# Shaping a minibinder for CysN/CysC

A phenylalanine on a loop is the landmark of this site on the bifunctional enzyme CysN/CysC from Paraburkholderia ultramafica. Nearby lie strands rich in nonpolar side chains and loops bearing polar ones.

Target sequence, possibly a single domain of the enzyme: MLREAAPEPAKKLEADLCWFDDTPLSTQRKYLLRQTTNTVIARIGAIKQVLDVHTLSHATDRHDLTMNDIGRVSLTLQKPIVADAYDSHPGTGAFVLIDEATHHTVAAGMIREFSA

Starting minibinder, 73 residues: SRLEAIRRIYERYKEAVERGELDPEEFNRLVRDFIEEVQRELGRDLSPEERIELARAAFGLIELFRRLRARRR

Predicted starting complex, target first:
């Protein structure tokens, strides 16, 4: 299919995350998104969906991700990055999030969509 | 290598998913168990590359499960 184009700069994206830190995800914190050799400041805008055995038993809304949770989130970057969706180009579609304050790697993610 | 350990563990869990006998609750537990087994074997100080590989594998199990369920339903 010739619908794929060269990577375009993007500041807003949706990604699937696996959370690895004891400190829950916060939309009020700055994270460093590291993709290949690029590092940019990122904030998490919204949690779109959470996969977690603990949330499947009841109608409970989740507004964070905790250790080993998997979820779909929106991200806003301080500067655009050149990347592709993970399904198109795994090398540039994967990233980690680093807590700016602690420098711990808190998540790994796969880019799924871009938005303006 | 540590990346090879993640891949080795992944293959065992992939086989369990491929057997097609899991309901969603069992599958969610399997994904958690996979992540915990990797962390138990390698520790919690995984490099960024190792964390990406772990996440890639977990998402691979999810996609496989969804595909198998969709094709059988």
């Amino acid at each position: 299919m010739l619908r794929e184009a060269a990577p375009e700069p993007a500041k807003k994206l949706e990604a699937d995350l696996c959370w690895f830190d004891d400190t829950p995800l916060s939309t009020q914190r700055k994270y460093l998104l590291r993709q290949t050799t690029n590092t940019v400041i990122a904030r998490i805008g919204a949690i779109k969906q959470v996969l977690d055995v603990h949330t499947l038993s009841h109608a409970t809304d989740r507004h964070d991700l905790t250790m080993n949770d998997i979820g779909r989130v929106s991200l806003t970057l301080q500067k655009p990055i050149v990347a592709d969706a993970y399904d198109s180009h795994p090398g540039t579609g994967a990233f980690v999030l680093i807590d700016e304050a602690t420098h711990h790697t808190v998540a790994a993610g796969m880019i799924r969509e871009f938005s303006a | 290598s540590r990346l090879e350990a993640i891949r080795r563990i992944y293959e065992r869990y992939k086989e369990a998913v491929e057997r097609g006998e899991l309901d969603p609750e069992e599958f969610n537990r399997l994904v958690r168990d996979f992540i915990e087994e990797v962390q138990r074997e390698l520790g919690r100080d995984l490099s960024p590359e190792e964390r990406i590989e772990l996440a890639r594998a977990a998402f691979g199990l999810i996609e496989l499960f969804r595909r198998l369920r969709a094709r059988r339903r």

Every structure and binding effect here is computed, with no experimental measurement behind it. Each design is made from, and compared with, the current lead, which is initially the starting minibinder. All substitutions are in the binder, whose second and third helices face the target.

## Helix 2 and the target's loops

With I to V at position 35, would you call the binder stronger or weaker?

Prediction: Weaker. The binder's I35 rests against target N68, while the valine design cannot be placed on the target with confidence. A shorter side chain may leave too little packing here.

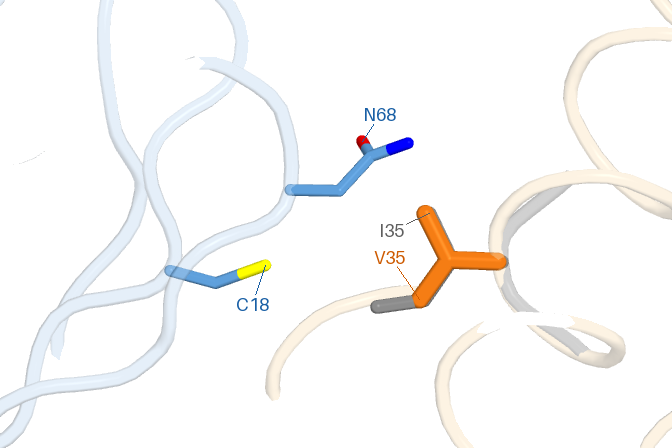
I to V at position 35, overlaid on the lead's pose near target C18 and N68, with the old side chain gray, the new one orange and target residues blue. In every panel, a dashed line is a polar contact in that particular model; the text goes by what most predictions agree on, which may be fewer bonds.

Is binding lost with I to E at position 35?

Prediction: Yes, it declines. Again no reliable pose emerges. Glutamate puts a charge where a hydrocarbon meets target N68, and shedding its water there is probably costly.

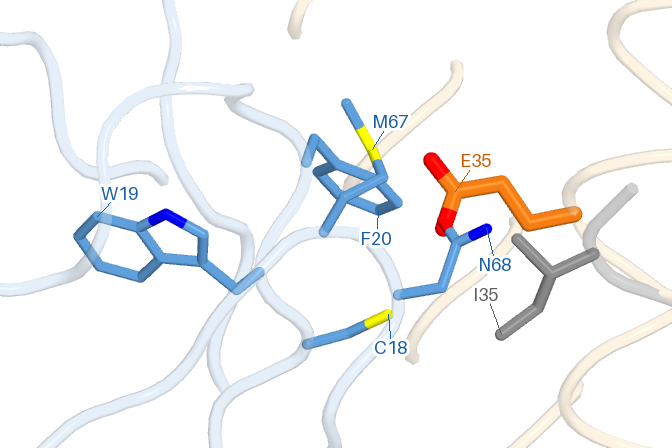
I to E at position 35, overlaid on the lead's pose near target C18, F20 and N68.

How does Q to K at position 39 alter the interaction?

Prediction: It is diminished. The binder's Q39 only grazes target F20 and N68, and the lysine design has no dependable placement. Such light contacts do not explain the drop.

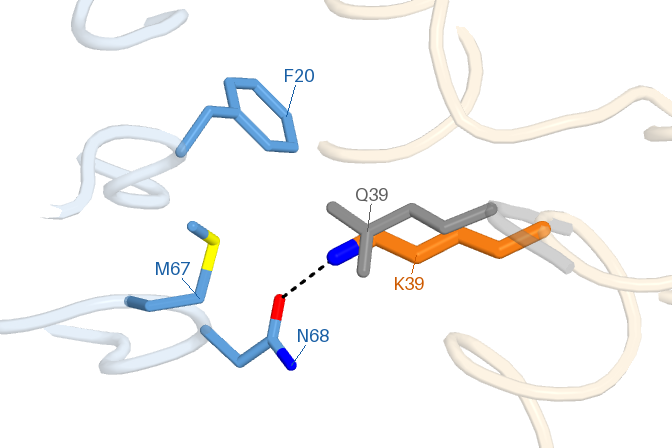
Q to K at position 39, with target F20, M67 and N68.

What is the binding consequence of N to F at position 28?

Prediction: Reduced binding. The binder's N28 lies against target L51 and V53. Phenylalanine might seem suited to those nonpolar neighbors, but the pose becomes uncertain, perhaps because the ring is too bulky.

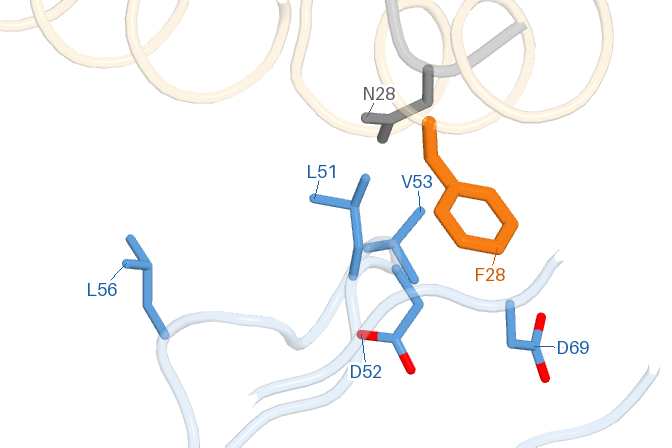
N to F at position 28, with target L51, D52 and V53.

## Helix 3 against the strands

True or false: I to L at position 62 makes a weaker binder?

Prediction: False; binding barely shifts. The binder's I62 touches target L51 and I70, whereas leucine keeps only L51. Similar size and nonpolar character seem sufficient, and the current lead stays.

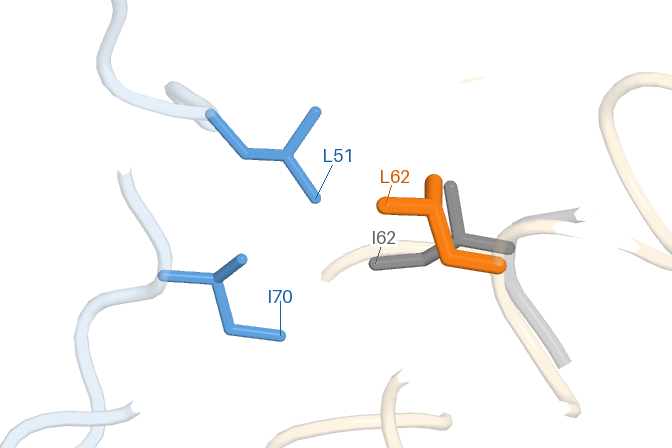
I to L at position 62, with target L51 and I70.

Would I to E at position 52 give a stronger or weaker binder?

Prediction: Weaker. The binder's I52 sits on target A94, F95 and V96, a hydrophobic stretch with no side chain to pair with a carboxylate. That mismatch likely explains why the glutamate design finds no convincing pose.

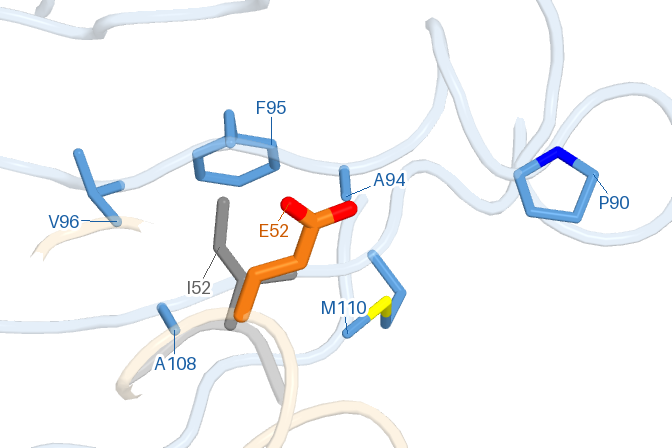
I to E at position 52, overlaid on the lead's pose near target A94, F95 and V96.

## Around target C18 and V96

Does I to L at position 35 cost binding?

Prediction: No, binding is gained. Leucine keeps isoleucine's contact with target N68 and also reaches target C18. It branches farther from the backbone, which may put its methyl groups within range of the cysteine. This design becomes the current lead.

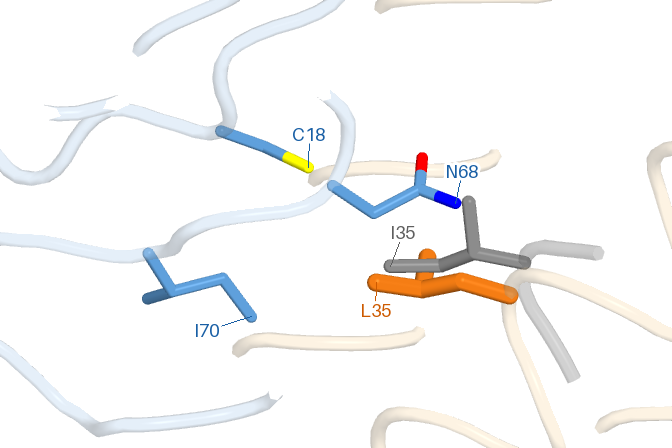
I to L at position 35, with target C18, N68 and I70.

How does P to D at position 48 change the interaction?

Prediction: It is enhanced. In the current lead, proline merely brushes target R34 and V96. Aspartate packs against V96 and hydrogen bonds to target T105, although the binder's R56 stops packing against target Y86. An acid plausibly suits this partly polar edge, and D48 is carried forward.

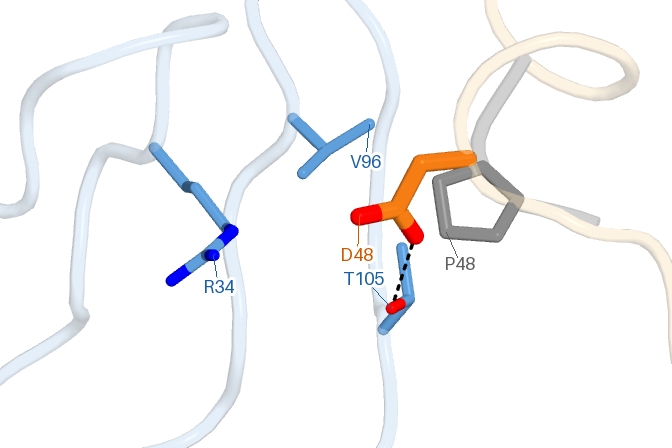
P to D at position 48, with target R34, V96 and T105.

## Across the contact face

What does I to W at position 62 mean for binding?

Prediction: Reduced binding. Tryptophan gives up isoleucine's contact with target I70 and lies against target L51, D52 and V53. The binder's D48 also gains a salt bridge to target R34. Since leucine loses I70 harmlessly, the ring's bulk is the likelier problem.

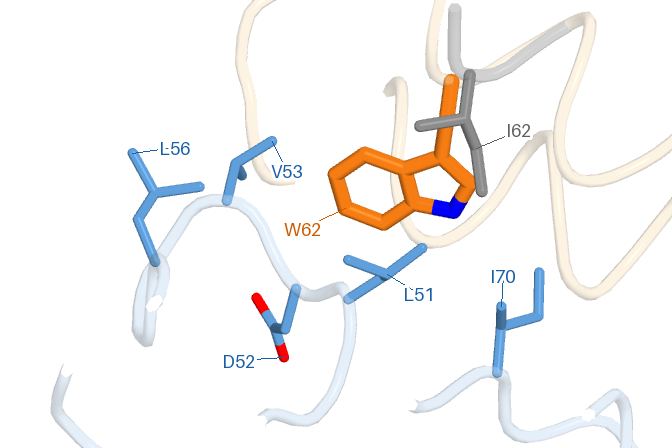
I to W at position 62, with target L51, D52, V53 and I70.

True or false: combining E to A at position 36, I to F at position 52 and A to S at position 58 weakens binding?

Prediction: True, and by a wide margin. No trustworthy pose remains. Beforehand, the binder's I52 packs against target F95 and V96, while its E36 and A58 just skim target N68 and I70, respectively. Crowding at position 52 is plausible, but no substitution here is tested alone.

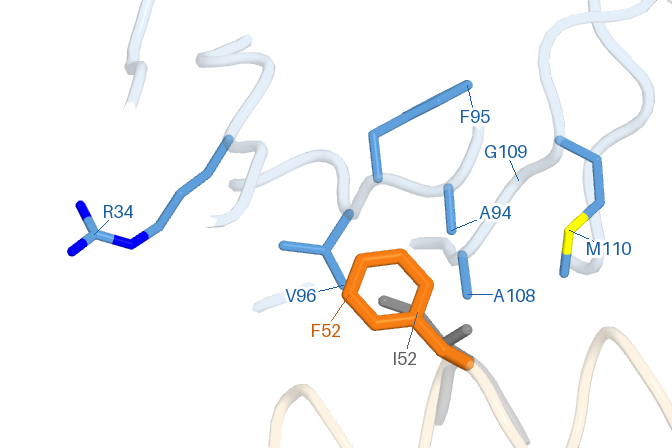
I to F at position 52, overlaid on the lead's pose near target A94, F95 and V96.

Would you expect stronger or weaker binding from N to D at position 28?

Prediction: Neither; it is comparable. Asparagine touches target V53, while the similarly sized aspartate sits near the like charge of target D52. Water may screen the repulsion. The current lead keeps N28.

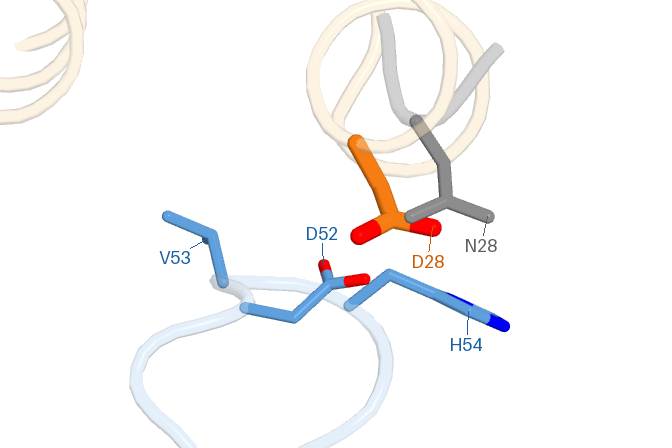
N to D at position 28, with target D52, V53 and H54.

## Target F20 and the neighboring loops

Is binding lost with R to L at position 51?

Prediction: No, it is gained. Both residues pack against target F20 and T105, so the contacts alone do not explain the gain. Leucine may cover the aromatic ring without bringing a charge alongside it. This becomes the current lead.

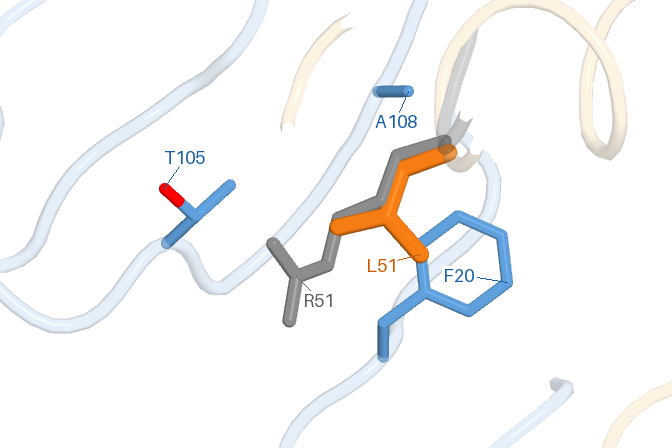
R to L at position 51, with target F20, T105 and A108.

How does Q to R at position 39 affect the interaction?

Prediction: It is diminished. In the current lead, Q39 hydrogen bonds to target N68; arginine instead leans on target M67. Binder D48 also loses its bond to target T105, and binder F59 its contact with target G109. With lysine also unfavorable, a neutral amide appears to fit better than a long cation.

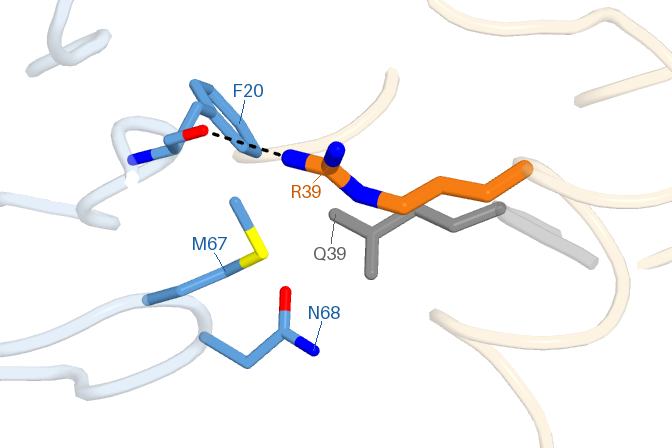
Q to R at position 39, with target F20, M67 and N68.

What follows for binding from E to R at position 25, N to D at position 28 and Q to R at position 39 together?

Prediction: Reduced binding. Binder R25 packs against target H54, which glutamate hardly reaches. Binder D28 trades packing on target L51 and D52 for a like-charge approach to D52. Binder R39 repeats its switch from target N68 to M67, with the same losses elsewhere. That substitution is unfavorable alone and could account for the decline.

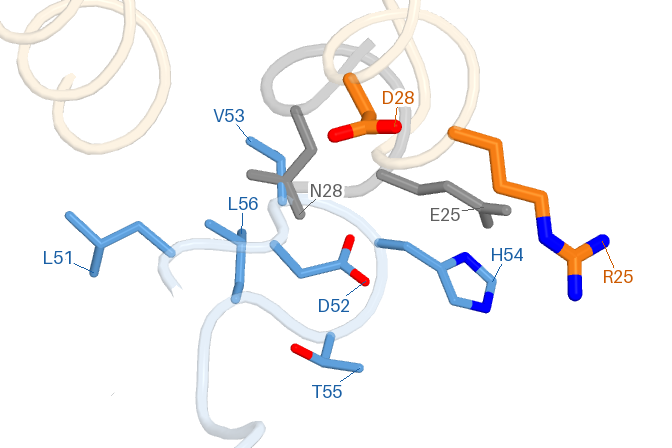
N to D at position 28 and E to R at position 25, with target L51, D52 and H54.

## From target C18 to F20

True or false: L to I at position 35 makes a weaker binder?

Prediction: True, far weaker. Isoleucine holds target N68 but lets go of C18. Binder F59 loses target G109, while binder R44 picks up target M67. The reversal supports the inference that leucine's shape matters, since the two side chains are isomers.

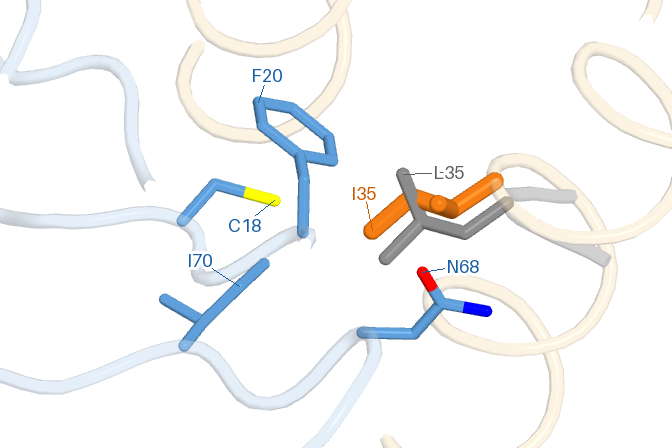
L to I at position 35, with target C18, F20, N68 and I70.

With L to Y at position 54, is the binder stronger or weaker?

Prediction: Much weaker. Tyrosine, like leucine, contacts target F20, but binder L35, D48 and F59 lose their links to target C18, T105 and G109, respectively. The larger ring may wedge the surfaces apart.

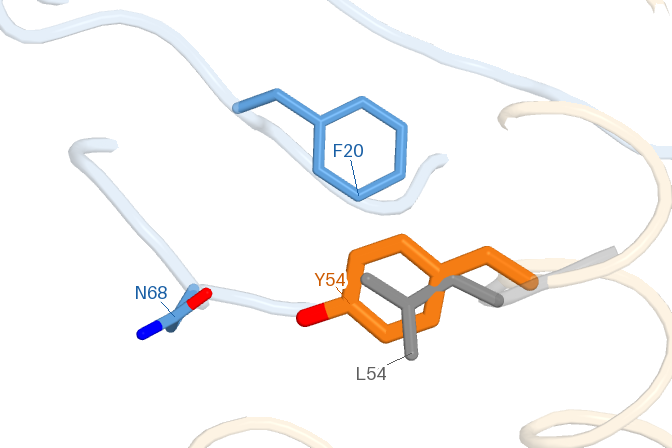
L to Y at position 54, with target F20 and N68.

Does L to M at position 35 sacrifice binding?

Prediction: Yes, it declines. Methionine retains target N68 but misses C18. Binder I52, R56 and F59 also slip off target F95, M110 and G109, respectively. A flexible, unbranched chain apparently cannot fill the space as leucine does.

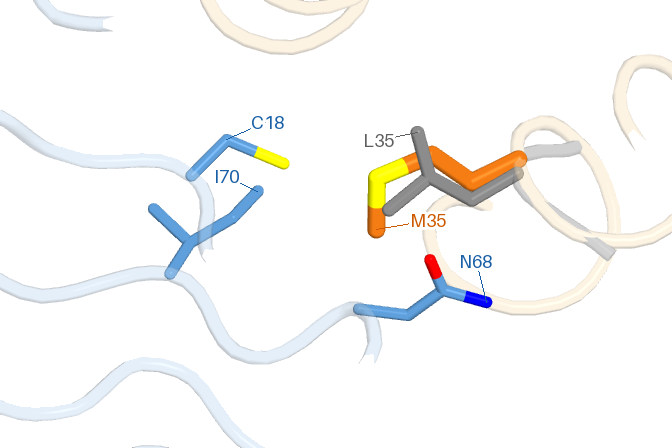
L to M at position 35, with target C18, N68 and I70.

How do E to R at position 25, L to F at position 51 and F to H at position 65 jointly alter the interaction?

Prediction: It is enhanced, making this the current lead. Binder F51 keeps leucine's partners, target F20 and T105. Position 25 goes from grazing target H54 to no lasting contact, and position 65 has none before or after. Binder R44 gains target M67, while the D48 bond to target T105 and the F59 contact with target G109 disappear. Aromatic packing on F20 could help, but the gain cannot be assigned to one substitution.

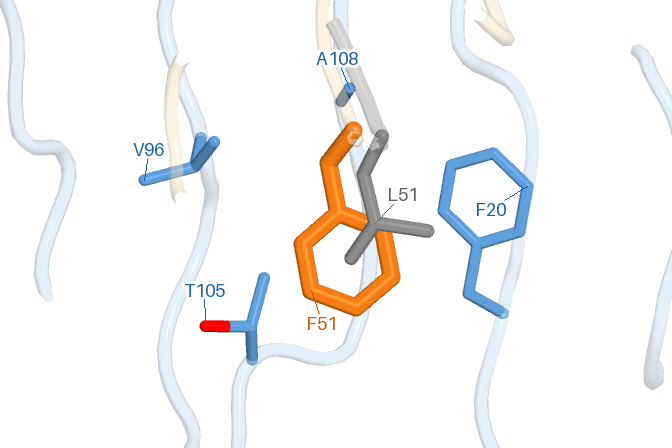
L to F at position 51, with target F20, V96, T105 and A108.

## The whole interface

The best design overall carries R25, L35, D48, F51 and H65. It is predicted to bind far better than the start, with a confidently modelled interface.

Final sequence: SRLEAIRRIYERYKEAVERGELDPREFNRLVRDFLEEVQRELGRDLSDEEFIELARAAFGLIELHRRLRARRR

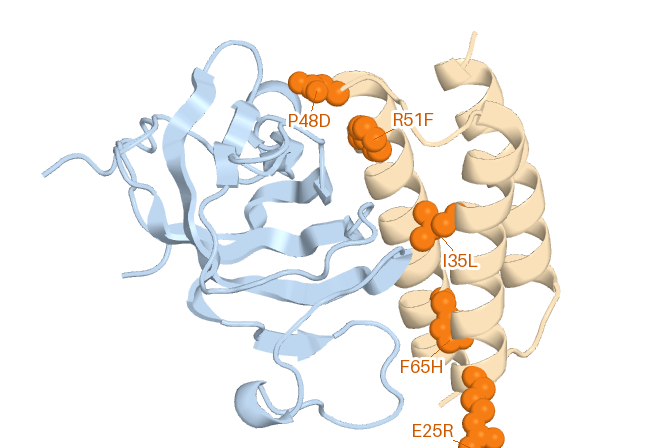
The final complex, with the target pale blue, the binder pale orange and side chains that differ from the start as orange spheres.

The predictions favor a closely fitted nonpolar center. Binder position 35 prefers leucine, which reaches target C18 and N68. Target F20 is covered by binder L54 and a hydrophobic residue at 51, either leucine or, in the best design, phenylalanine. Binder I52 lies on target A94, F95 and V96, and position 62 accepts isoleucine or leucine. Binder A55 on target A108, and binder F59 across target D16, L17, C18, I70 and M110, complete the center, though neither is varied.

At the rim, the predictions favor glutamine at binder position 39, hydrogen bonded to target N68, and aspartate at 48, which ends up salt bridged to target R34. Position 28 tolerates asparagine or aspartate. The final model also pairs binder R32, R44 and R56 with target D69, D22 and Y86, respectively.

The computed results argue against acids at binder positions 35 and 52, long cations at 39, large rings at 28, 54 and 62, and even close substitutes for leucine at 35.